Swaps in a nanobody against a Chryseobacterium DUF4361 protein

The target is a DUF4361 domain-containing protein from Chryseobacterium.

Target sequence: MACSCTSQKKNDAYIKEIDHQVHLLDSGTGLKKETIISGIGDGEKDRTVFTVSLIYNPGQPEYIKIEKKIDADYTYNNQFYYINQKLVKAKIDRKSNTNSETDYSVEYYLQRNTCIETINEDPEKSDCRKIKADSETALLDVFPLLPGNLK

Starting nanobody sequence: EVQLVESGGGVVQPGGSLRLSCAASGFTSDDYDDYWYRQAAGIERELIASISSDGSTDYVDSVKGRFTISRDNSENTMYLQMNSLRAEDTGLYYCARLVPLPGVSDPNNRQYSAYWGQGTLVTVSS

Predicted structure:
């Protein structure tokens, strides 16, 4: 009677540890927040204002959150959580400001550059490769502010 | 129009020197921090040098003693002097500027505008 559930139990424990760190970054005390406000033109014709916020506890700088918001006809809020600059959790939310499309949200858990769990997966909107690429862009956006880097 | 433009990249032999420039235009604030980054093929972008608004500088260990960041505020230009160049210094070099936004600031909740150059290529090969 061999039980082959070891990998799922490891994923469950890993996910619980990530949820704990996410909670500390979302709701903990002693957090520092640094926000960059930048403009982006849609197709090089228009500018869309967005913000990128770096959030961390200076006492535990290996755990960071980056929140990237775009506010236009839709409110996009992408929340990325990292351990030592490697993505471990992403929450992607879109809220339509005009009621022309449905709201959606998708959450990803990652380990070793691989999505290991997806919540509210939608084949047309869920894309782990894109989310990882977006998280690397977000990390670049705040790179001079990262704890432990040159300043 | 706010802009950062890098120049001075080129091909150089190991042991050689290059001076990169980052020309800033359209900025109205005197309070900003400037940075140099580099990115080699297949490697994550690396922040290598900084110069703060008060003139303080800092460097990653791999370039200390070989690279010098400086700024000429009368010319709105930041520089990176690179000496004793090595093959591993090959890459695309970018400048960046962070400008604190005006207003009452909470030291635990700061806001900035960020500006980026397009990069200049440095190739160190024999």
């Amino acid at each position: 009677m061999a039980c082959s559930c070891t990998s799922q139990k490891k994923n469950d424990a890993y996910i619980k540890e990530i949820d704990h760190q996410v909670h500390l970054l979302d709701s903990g005390t002693g957090l520092k927040k640094e926000t960059i406000i930048s403009g982006i033109g849609d197709g090089e014709k228009d500018r869309t204002v967005f913000t990128v916020s770096l959030i961390y506890n200076p006492g535990q700088p290996e755990y960071i959150k980056i929140e990237k918001k775009i506010d236009a006809d839709y409110t996009y809020n992408n929340q990325f959580y990292y351990i030592n600059q490697k993505l471990v959790k992403a929450k992607i939310d879109r809220k339509s400001n005009t009621n022309s499309e449905t709201d959606y949200s998708v959450e990803y858990y990652l380990q070793r550059n691989t999505c290991i769990e997806t919540i509210n997966e939608d084949p047309e909107k869920s894309d782990c490769r894109k989310i990882k690429a977006d998280s690397e862009t977000a990390l670049l956006d705040v790179f001079p502010l990262l704890p432990g880097n040159l300043k | 129009e706010v802009q950062l433009v890098e120049s001075g990249g080129g091909v150089v032999q190991p042991g050689g020197s290059l001076r990169l420039s980052c020309a800033a235009s359209g900025f109205t604030s005197d309070d900003y921090d400037d940075y140099w980054y580099r990115q080699a093929a297949g490697i994550e972008r690396e922040l290598i040098a900084s110069i703060s608004s008060d003139g303080s500088t800092d460097y990653v260990d791999s370039v200390k003693g070989r690279f010098t960041i400086s700024r000429d505020n009368s010319e709105n230009t930041m520089y990176l002097q690179m000496n004793s160049l090595r093959a591993e210094d090959t890459g695309l070099y970018y400048c960046a500027r962070l400008v604190p936004l005006p207003g009452v600031s909470d030291p635990n909740n700061r806001q900035y505008s960020a500006y980026w150059g397009q990069g200049t290529l440095v190739t160190v090969s024999s």

All structures and outcomes here are predictions from a structural model, plausible but untested by experiment.

1. The first mutant is Asp58Arg + Pro107Gly. In the nanobody, Asp58 of CDR2 grazes target Leu150, and Pro107 of CDR3 grazes target Lys32. The pair is likely a setback for predicted binding, so the starting design remains the parent, the best design so far and the one each mutant is made from. Arg58 lies against target Leu150 and Lys151, but Gly107 makes no lasting contact, the nanobody shifts, and its Val60 leaves target Leu150. Trading rigid proline for flexible glycine may loosen CDR3, though either swap could be responsible.

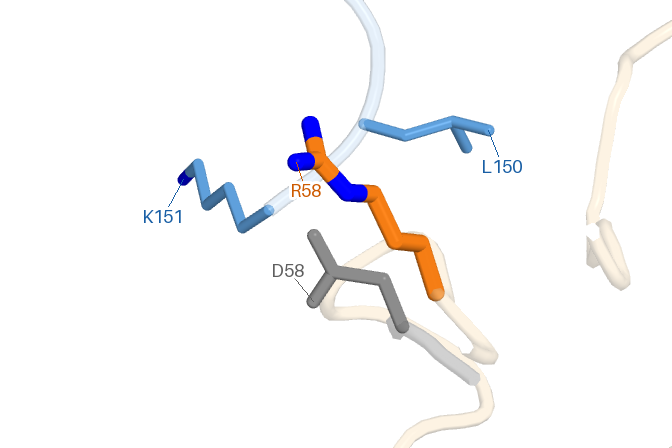
Asp58Arg beside target Leu150 and Lys151, with the old side chain in gray, the new one in orange and target residues in blue. Here and below, any dashes link polar atoms that lie close in one sampled model; the description keeps to bonds found in a majority of the models.

2. Tyr112Phe removes a hydroxyl from CDR3. The tyrosine hydrogen-bonds to target Glu34, rests against that residue and Leu145, and pairs its backbone with target Thr35 and Ile37. All told, the Tyr112Phe variant is predicted to bind about as well as the parent, and it is not kept. Phe112 retains the backbone pairing and the Leu145 contact but lets go of Glu34, which forms a salt bridge with nanobody Arg110. Either the hydroxyl contributes little or the new bridge makes up for it.

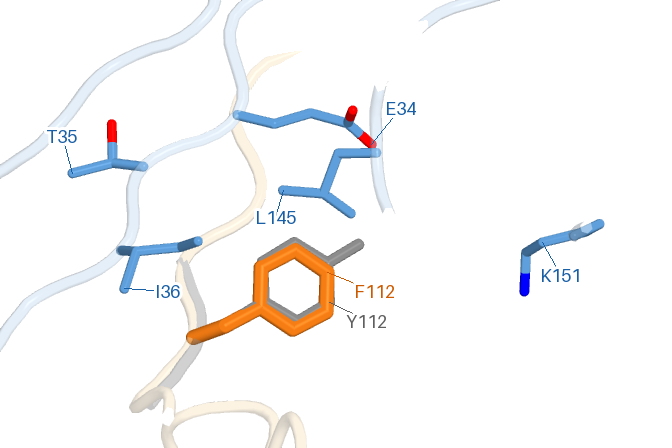
Tyr112Phe among target Glu34, Thr35, Ile36 and Leu145.

3. Tyr59Met + Arg110Ser changes a CDR2 residue that brushes target Leu150 and a CDR3 residue whose backbone hydrogen-bonds to target Lys33 and Thr35. In the model, this pair probably impairs binding, and the parent stays. Met59 still brushes Leu150, and Ser110 keeps the backbone bonds. Elsewhere, nanobody Leu98 gains contact with target Ile36, while nanobody Tyr112 stops packing against target Glu34. These small changes do not clearly explain the loss.

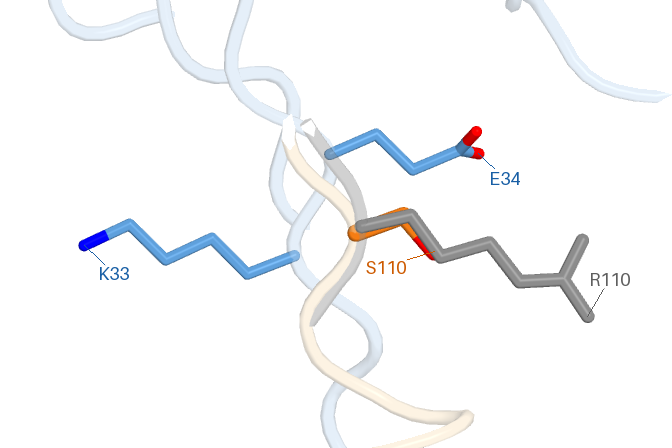
Arg110Ser next to target Lys33 and Glu34.

4. Ser113Glu + Ala114Gln alters neighbors in CDR3. Ser113 lightly touches target Ile36 and Ile37, and Ala114 sits against Ile36. The pair is predicted to improve binding, and this mutant becomes the parent. Gln114 keeps the Ile36 contact and adds a backbone hydrogen bond to target Ile37, while Glu113 only skims target Ile37 and Ile40. Nanobody Leu98 also settles against target Ile36. Firmer pairing between CDR3 and the target's strand is a plausible reason, although this mutant cannot divide the credit between its swaps.

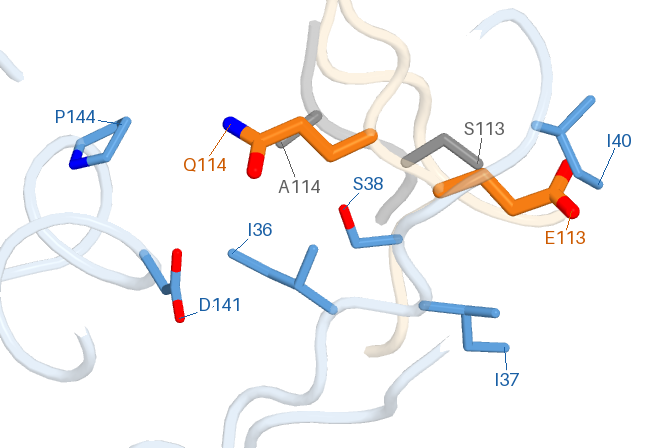
Ser113Glu + Ala114Gln with target Ile36, Ile37, Ser38 and Ile40.

5. Tyr35Ala + Tyr115Glu replaces two aromatic residues: Tyr35 of CDR1 rests on target Pro144, in a helix, and Tyr115 of CDR3 rests on target Ile40, in a loop. The combination is likely a setback for modelled binding and is dropped. Neither new side chain holds a steady contact, and the nanobody moves, with its Asp58 now against target Phe143. The rings presumably cover nonpolar surface that a small alanine and a charged glutamate cannot, but their separate shares are unknown.

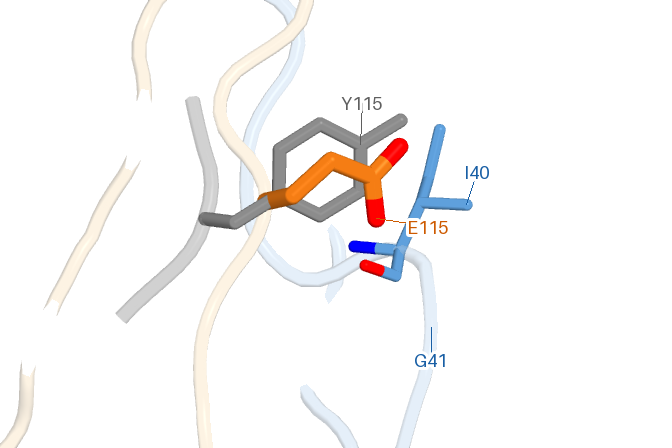
Tyr115Glu near target Ile40 and Gly41.

6. Asp58Trp puts a large aromatic side chain in CDR2, where the parent's aspartate lies against target Leu150. All told, the Asp58Trp variant is predicted to bind the target more strongly, and it becomes the parent. Trp58 packs against target Phe143 and Lys151, and nanobody Gln114 gains contact with target Ser38. A broad indole ring can meet both a phenyl ring and the hydrocarbon stem of a lysine, so it probably buries surface that the short, charged aspartate leaves open.

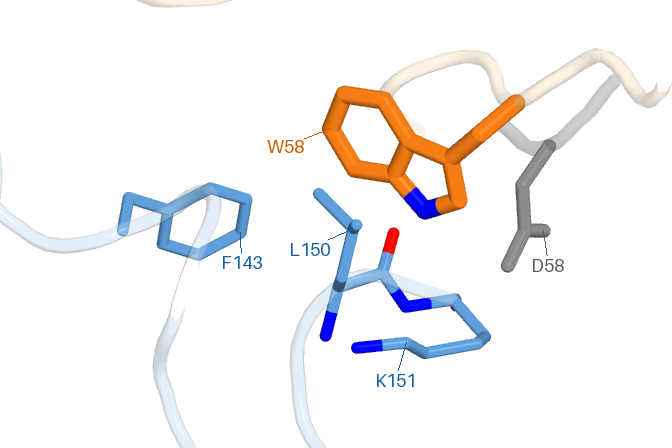
Asp58Trp with target Phe143, Leu150 and Lys151.

7. Gln114Met exchanges an amide for a nonpolar group of similar length. The glutamine touches target Ile36 and Ser38, hydrogen-bonds to Ser38, and pairs its backbone with target Ile37. In the model, Gln114Met probably impairs binding, so glutamine stays. Met114 preserves the Ile36 contact and the backbone bond but loses hold of Ser38. This suggests that the position benefits from a polar tip able to partner the serine.

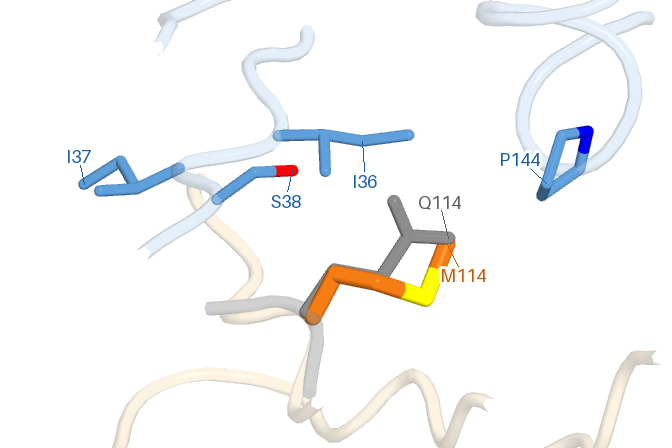
Gln114Met alongside target Ile36, Ile37, Ser38 and Pro144.

8. Trp58Ile puts a branched aliphatic residue in place of the ring that spans target Phe143 and Lys151. The swap is predicted to weaken binding and is not carried forward. Ile58 finds no stable contact. Elsewhere, nanobody Tyr112 meets target Ile36, and nanobody Arg110 comes close to the similarly charged target Lys32. Being hydrophobic seems insufficient at position 58, since isoleucine lacks tryptophan's reach and flat face.

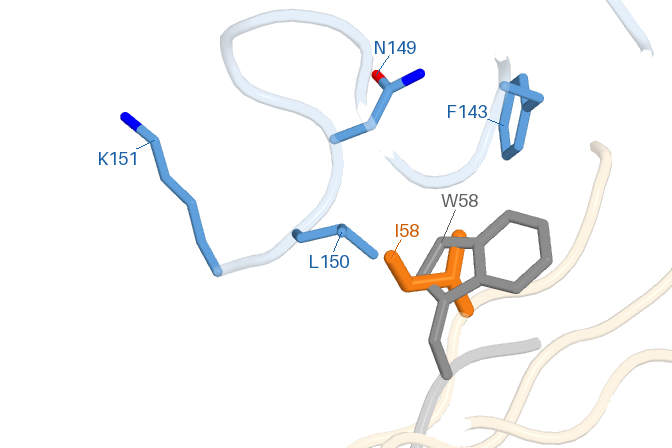
Trp58Ile with target Phe143, Asn149, Leu150 and Lys151.

9. Trp58Asp + Gln114Pro changes both the CDR2 contact with target Phe143 and Lys151 and the CDR3 contact with target Ile36, Ile37 and Ser38. The pair is likely a large setback for predicted binding, and the parent stands. Asp58 has no steady partner, and Pro114 keeps only Ile36. The nanobody shifts, its Gln111 meets target Ile37, and its framework Trp116 loses a hydrogen bond to target Ser38. Proline has no backbone NH to donate, so the mutant probably disrupts strand pairing while also giving up the aromatic packing.

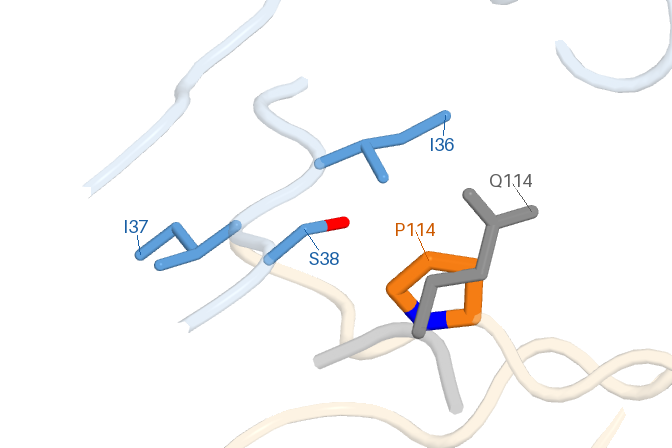
Gln114Pro beside target Ile36, Ile37 and Ser38.

10. Trp58Tyr offers a smaller aromatic ring where tryptophan touches target Phe143 and Lys151. All told, the Trp58Tyr variant is expected to bind more weakly, so tryptophan remains. Tyr58 still reaches Phe143 but no longer packs against Lys151. The advantage of the indole may be that it is wide enough to engage both at once.

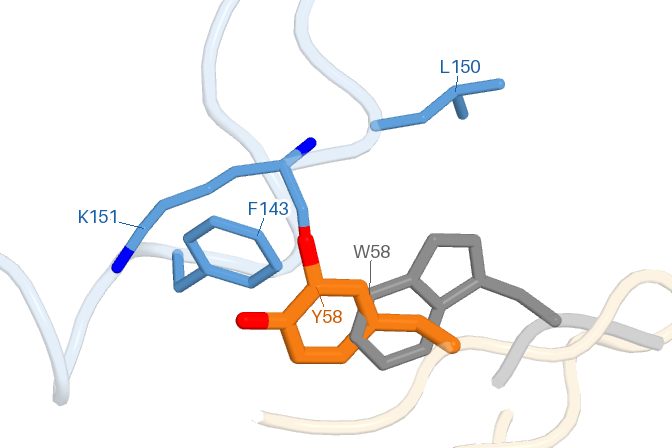
Trp58Tyr near target Phe143, Leu150 and Lys151.

11. Trp58Asp + Gln114Met replaces the ring on target Phe143 and Lys151 together with the glutamine lying along target Ile36 to Ser38. By the model's account, the pair probably impairs binding, and it is set aside. Asp58 rests on target Leu150 instead. Met114 keeps only the backbone bond to target Ile37, and nanobody Trp116 loses its hydrogen bond to target Ser38. The predicted loss is smaller than with Trp58Asp + Gln114Pro, perhaps because methionine can still pair with the strand.

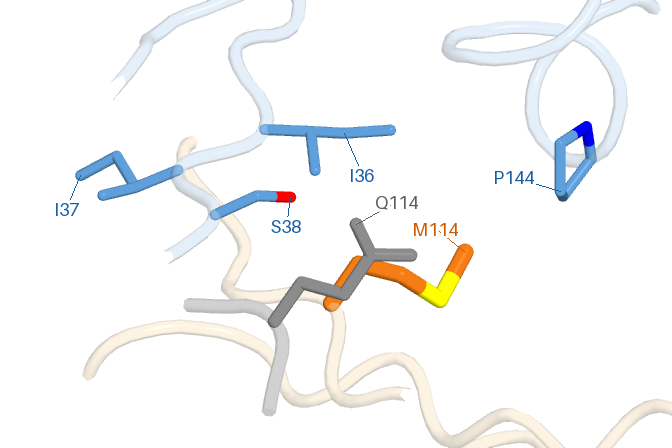
Gln114Met with target Ile36, Ile37, Ser38 and Pro144.

12. Tyr112Arg brings a positive charge to the position where tyrosine hydrogen-bonds to target Glu34 and packs against it and Leu145. The swap has essentially no effect on predicted binding, and tyrosine stays. Arg112 forms a salt bridge with Glu34 but gives up Leu145, while nanobody Asn109 gains contact with target Lys33. Tyrosine, phenylalanine and arginine all keep the backbone bonds to target Thr35 and Ile37, which may matter more here than the side chain does.

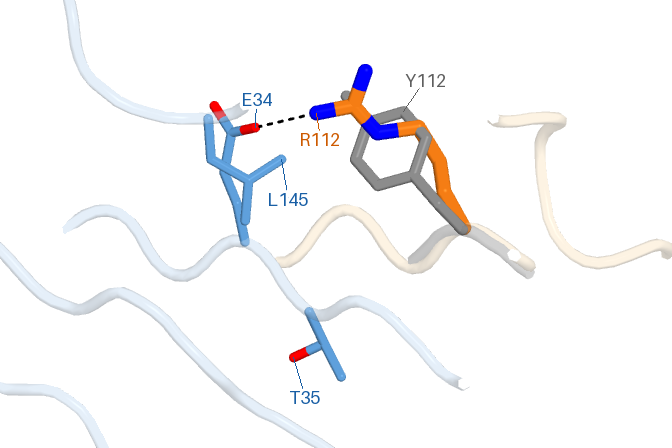
Tyr112Arg among target Glu34, Thr35 and Leu145.

13. Leu101Asp places a charge at a CDR3 position that only grazes target Ile37 in the parent. It is likely a wash for computed binding and is not adopted. Asp101 makes no lasting contact, and nanobody Gln114 gains a backbone hydrogen bond to target Ile40. The leucine probably buries too little for its removal to cost much.

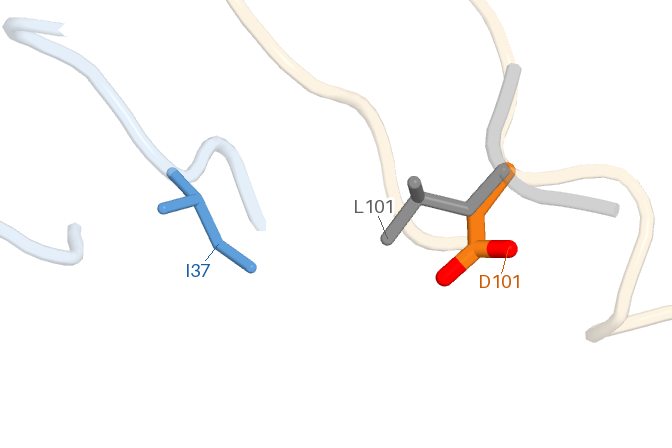
Leu101Asp near target Ile37.

14. Gln114Pro, now on its own, replaces the residue that touches target Ile36 and hydrogen-bonds to target Ile37 and Ser38. All told, the Gln114Pro variant is predicted to bind more weakly, and the parent is unchanged. Pro114 touches Ile36 and Ser38 but makes neither hydrogen bond. Again the nanobody shifts, its Gln111 meets target Ile37, and its Trp116 loses the bond to target Ser38. Packing alone apparently cannot replace the hydrogen bonding at this end of the strand.

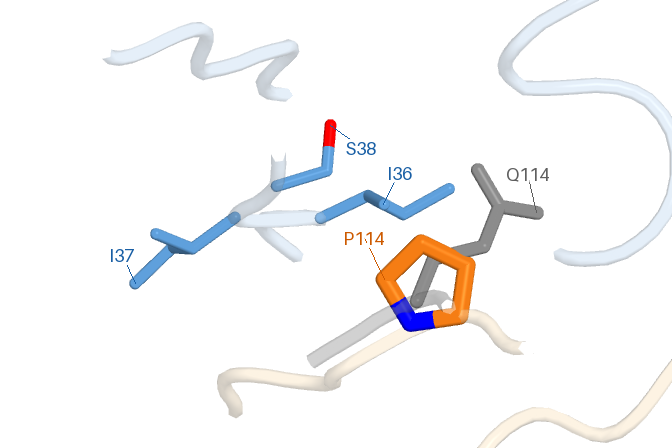
Gln114Pro with target Ile36, Ile37 and Ser38.

15. Leu98Ile moves the branch point of a CDR3 side chain that lies against target Ile36. In the model, it probably makes no difference to binding, and leucine is retained. Ile98 leans on target Pro144 instead, so one nonpolar contact seems to be traded for another of similar worth.

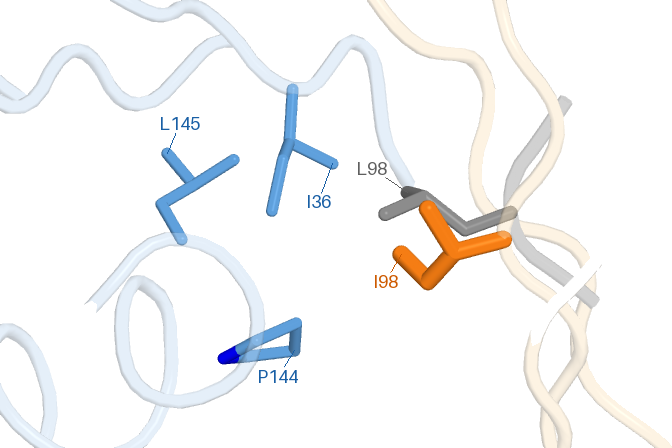
Leu98Ile among target Ile36, Pro144 and Leu145.

16. Glu113Thr removes a charge from a CDR3 residue that just brushes target Ile37. The swap is predicted to have no real effect on binding, so glutamate stays. Thr113 only skims target Ile37 and Ile40. This tolerance hints that Ala114Gln supplies most of the gain in the fourth mutant, though that swap is never tested alone.

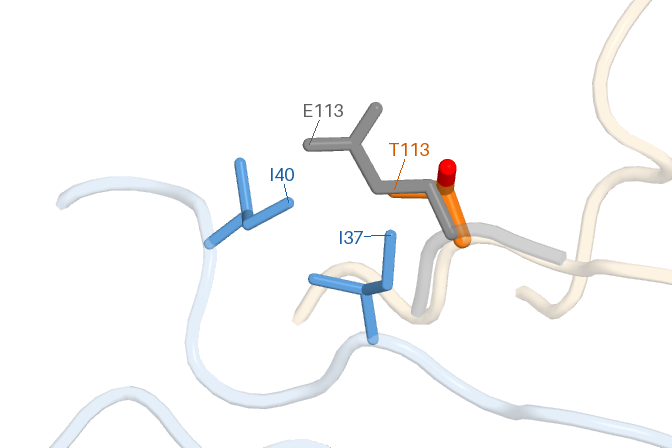
Glu113Thr beside target Ile37 and Ile40.

17. Gln111Met changes a CDR3 glutamine that lightly touches target Thr35 and Ile37. It is likely an improvement in predicted binding, and the mutant becomes the parent. Met111 packs against both residues, whose side chains project from the same face of the strand. A flexible, nonpolar chain probably suits the threonine's methyl group and the isoleucine better than an amide does. The gain comes even though nanobody Arg110 moves near the positive charge of target Lys32.

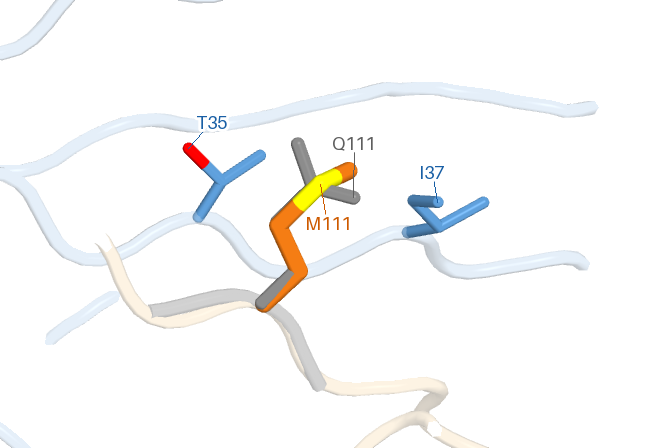
Gln111Met with target Thr35 and Ile37.

18. Trp58Asp restores the starting residue in place of the ring on target Phe143 and Lys151. All told, the Trp58Asp variant is predicted to bind more weakly, and tryptophan is kept. Asp58 touches only target Leu150. Nanobody Trp116 gains contact with target Gly39 and a backbone hydrogen bond to target Ile40, but these apparently do not repay the lost aromatic packing.

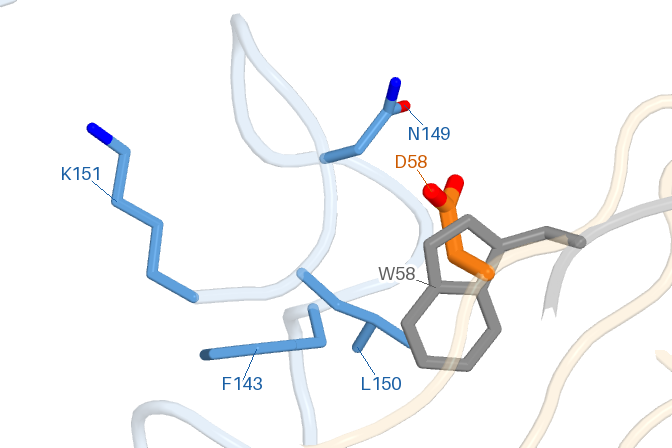
Trp58Asp with target Phe143, Asn149, Leu150 and Lys151.

The best design overall is mutant 17, which carries Asp58Trp + Gln111Met + Ser113Glu + Ala114Gln. It is predicted to bind far better than the starting nanobody, and its interface is modelled with confidence.

Final nanobody sequence: EVQLVESGGGVVQPGGSLRLSCAASGFTSDDYDDYWYRQAAGIERELIASISSDGSTWYVDSVKGRFTISRDNSENTMYLQMNSLRAEDTGLYYCARLVPLPGVSDPNNRMYEQYWGQGTLVTVSS

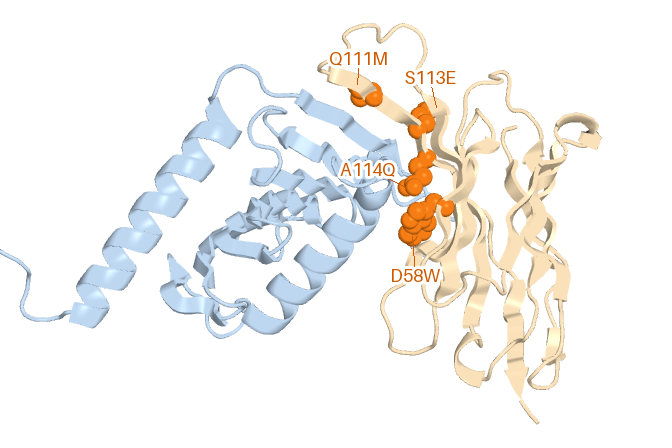
The whole final complex, with the target in pale blue, the nanobody in pale orange and the side chains that differ from the start as orange spheres.

For this target, the predictions favor a binder whose CDR3 pairs with the exposed strand, using the backbone of binder positions 108, 110, 112 and 114 to hydrogen-bond with target Lys33, Thr35 and Ile37. Along that stretch they favor a nonpolar methionine at 111, over target Thr35 and Ile37, and a glutamine at 114, which packs against target Ile36 and offers a polar tip to target Ser38. In CDR2 they favor tryptophan at 58, broad enough to span target Phe143 and Lys151. Binder Tyr35 and Leu47 add packing against target Pro144 and Phe143, respectively.

Binder positions 98, 101, 112 and 113 tolerate the swaps tried singly there. The predictions argue against proline or methionine at 114, against aspartate, isoleucine or tyrosine at 58, and against removing the rings at 35 and 115 together. Asp58Arg + Pro107Gly and Tyr59Met + Arg110Ser are also disfavored as pairs, with the blame unresolved within each.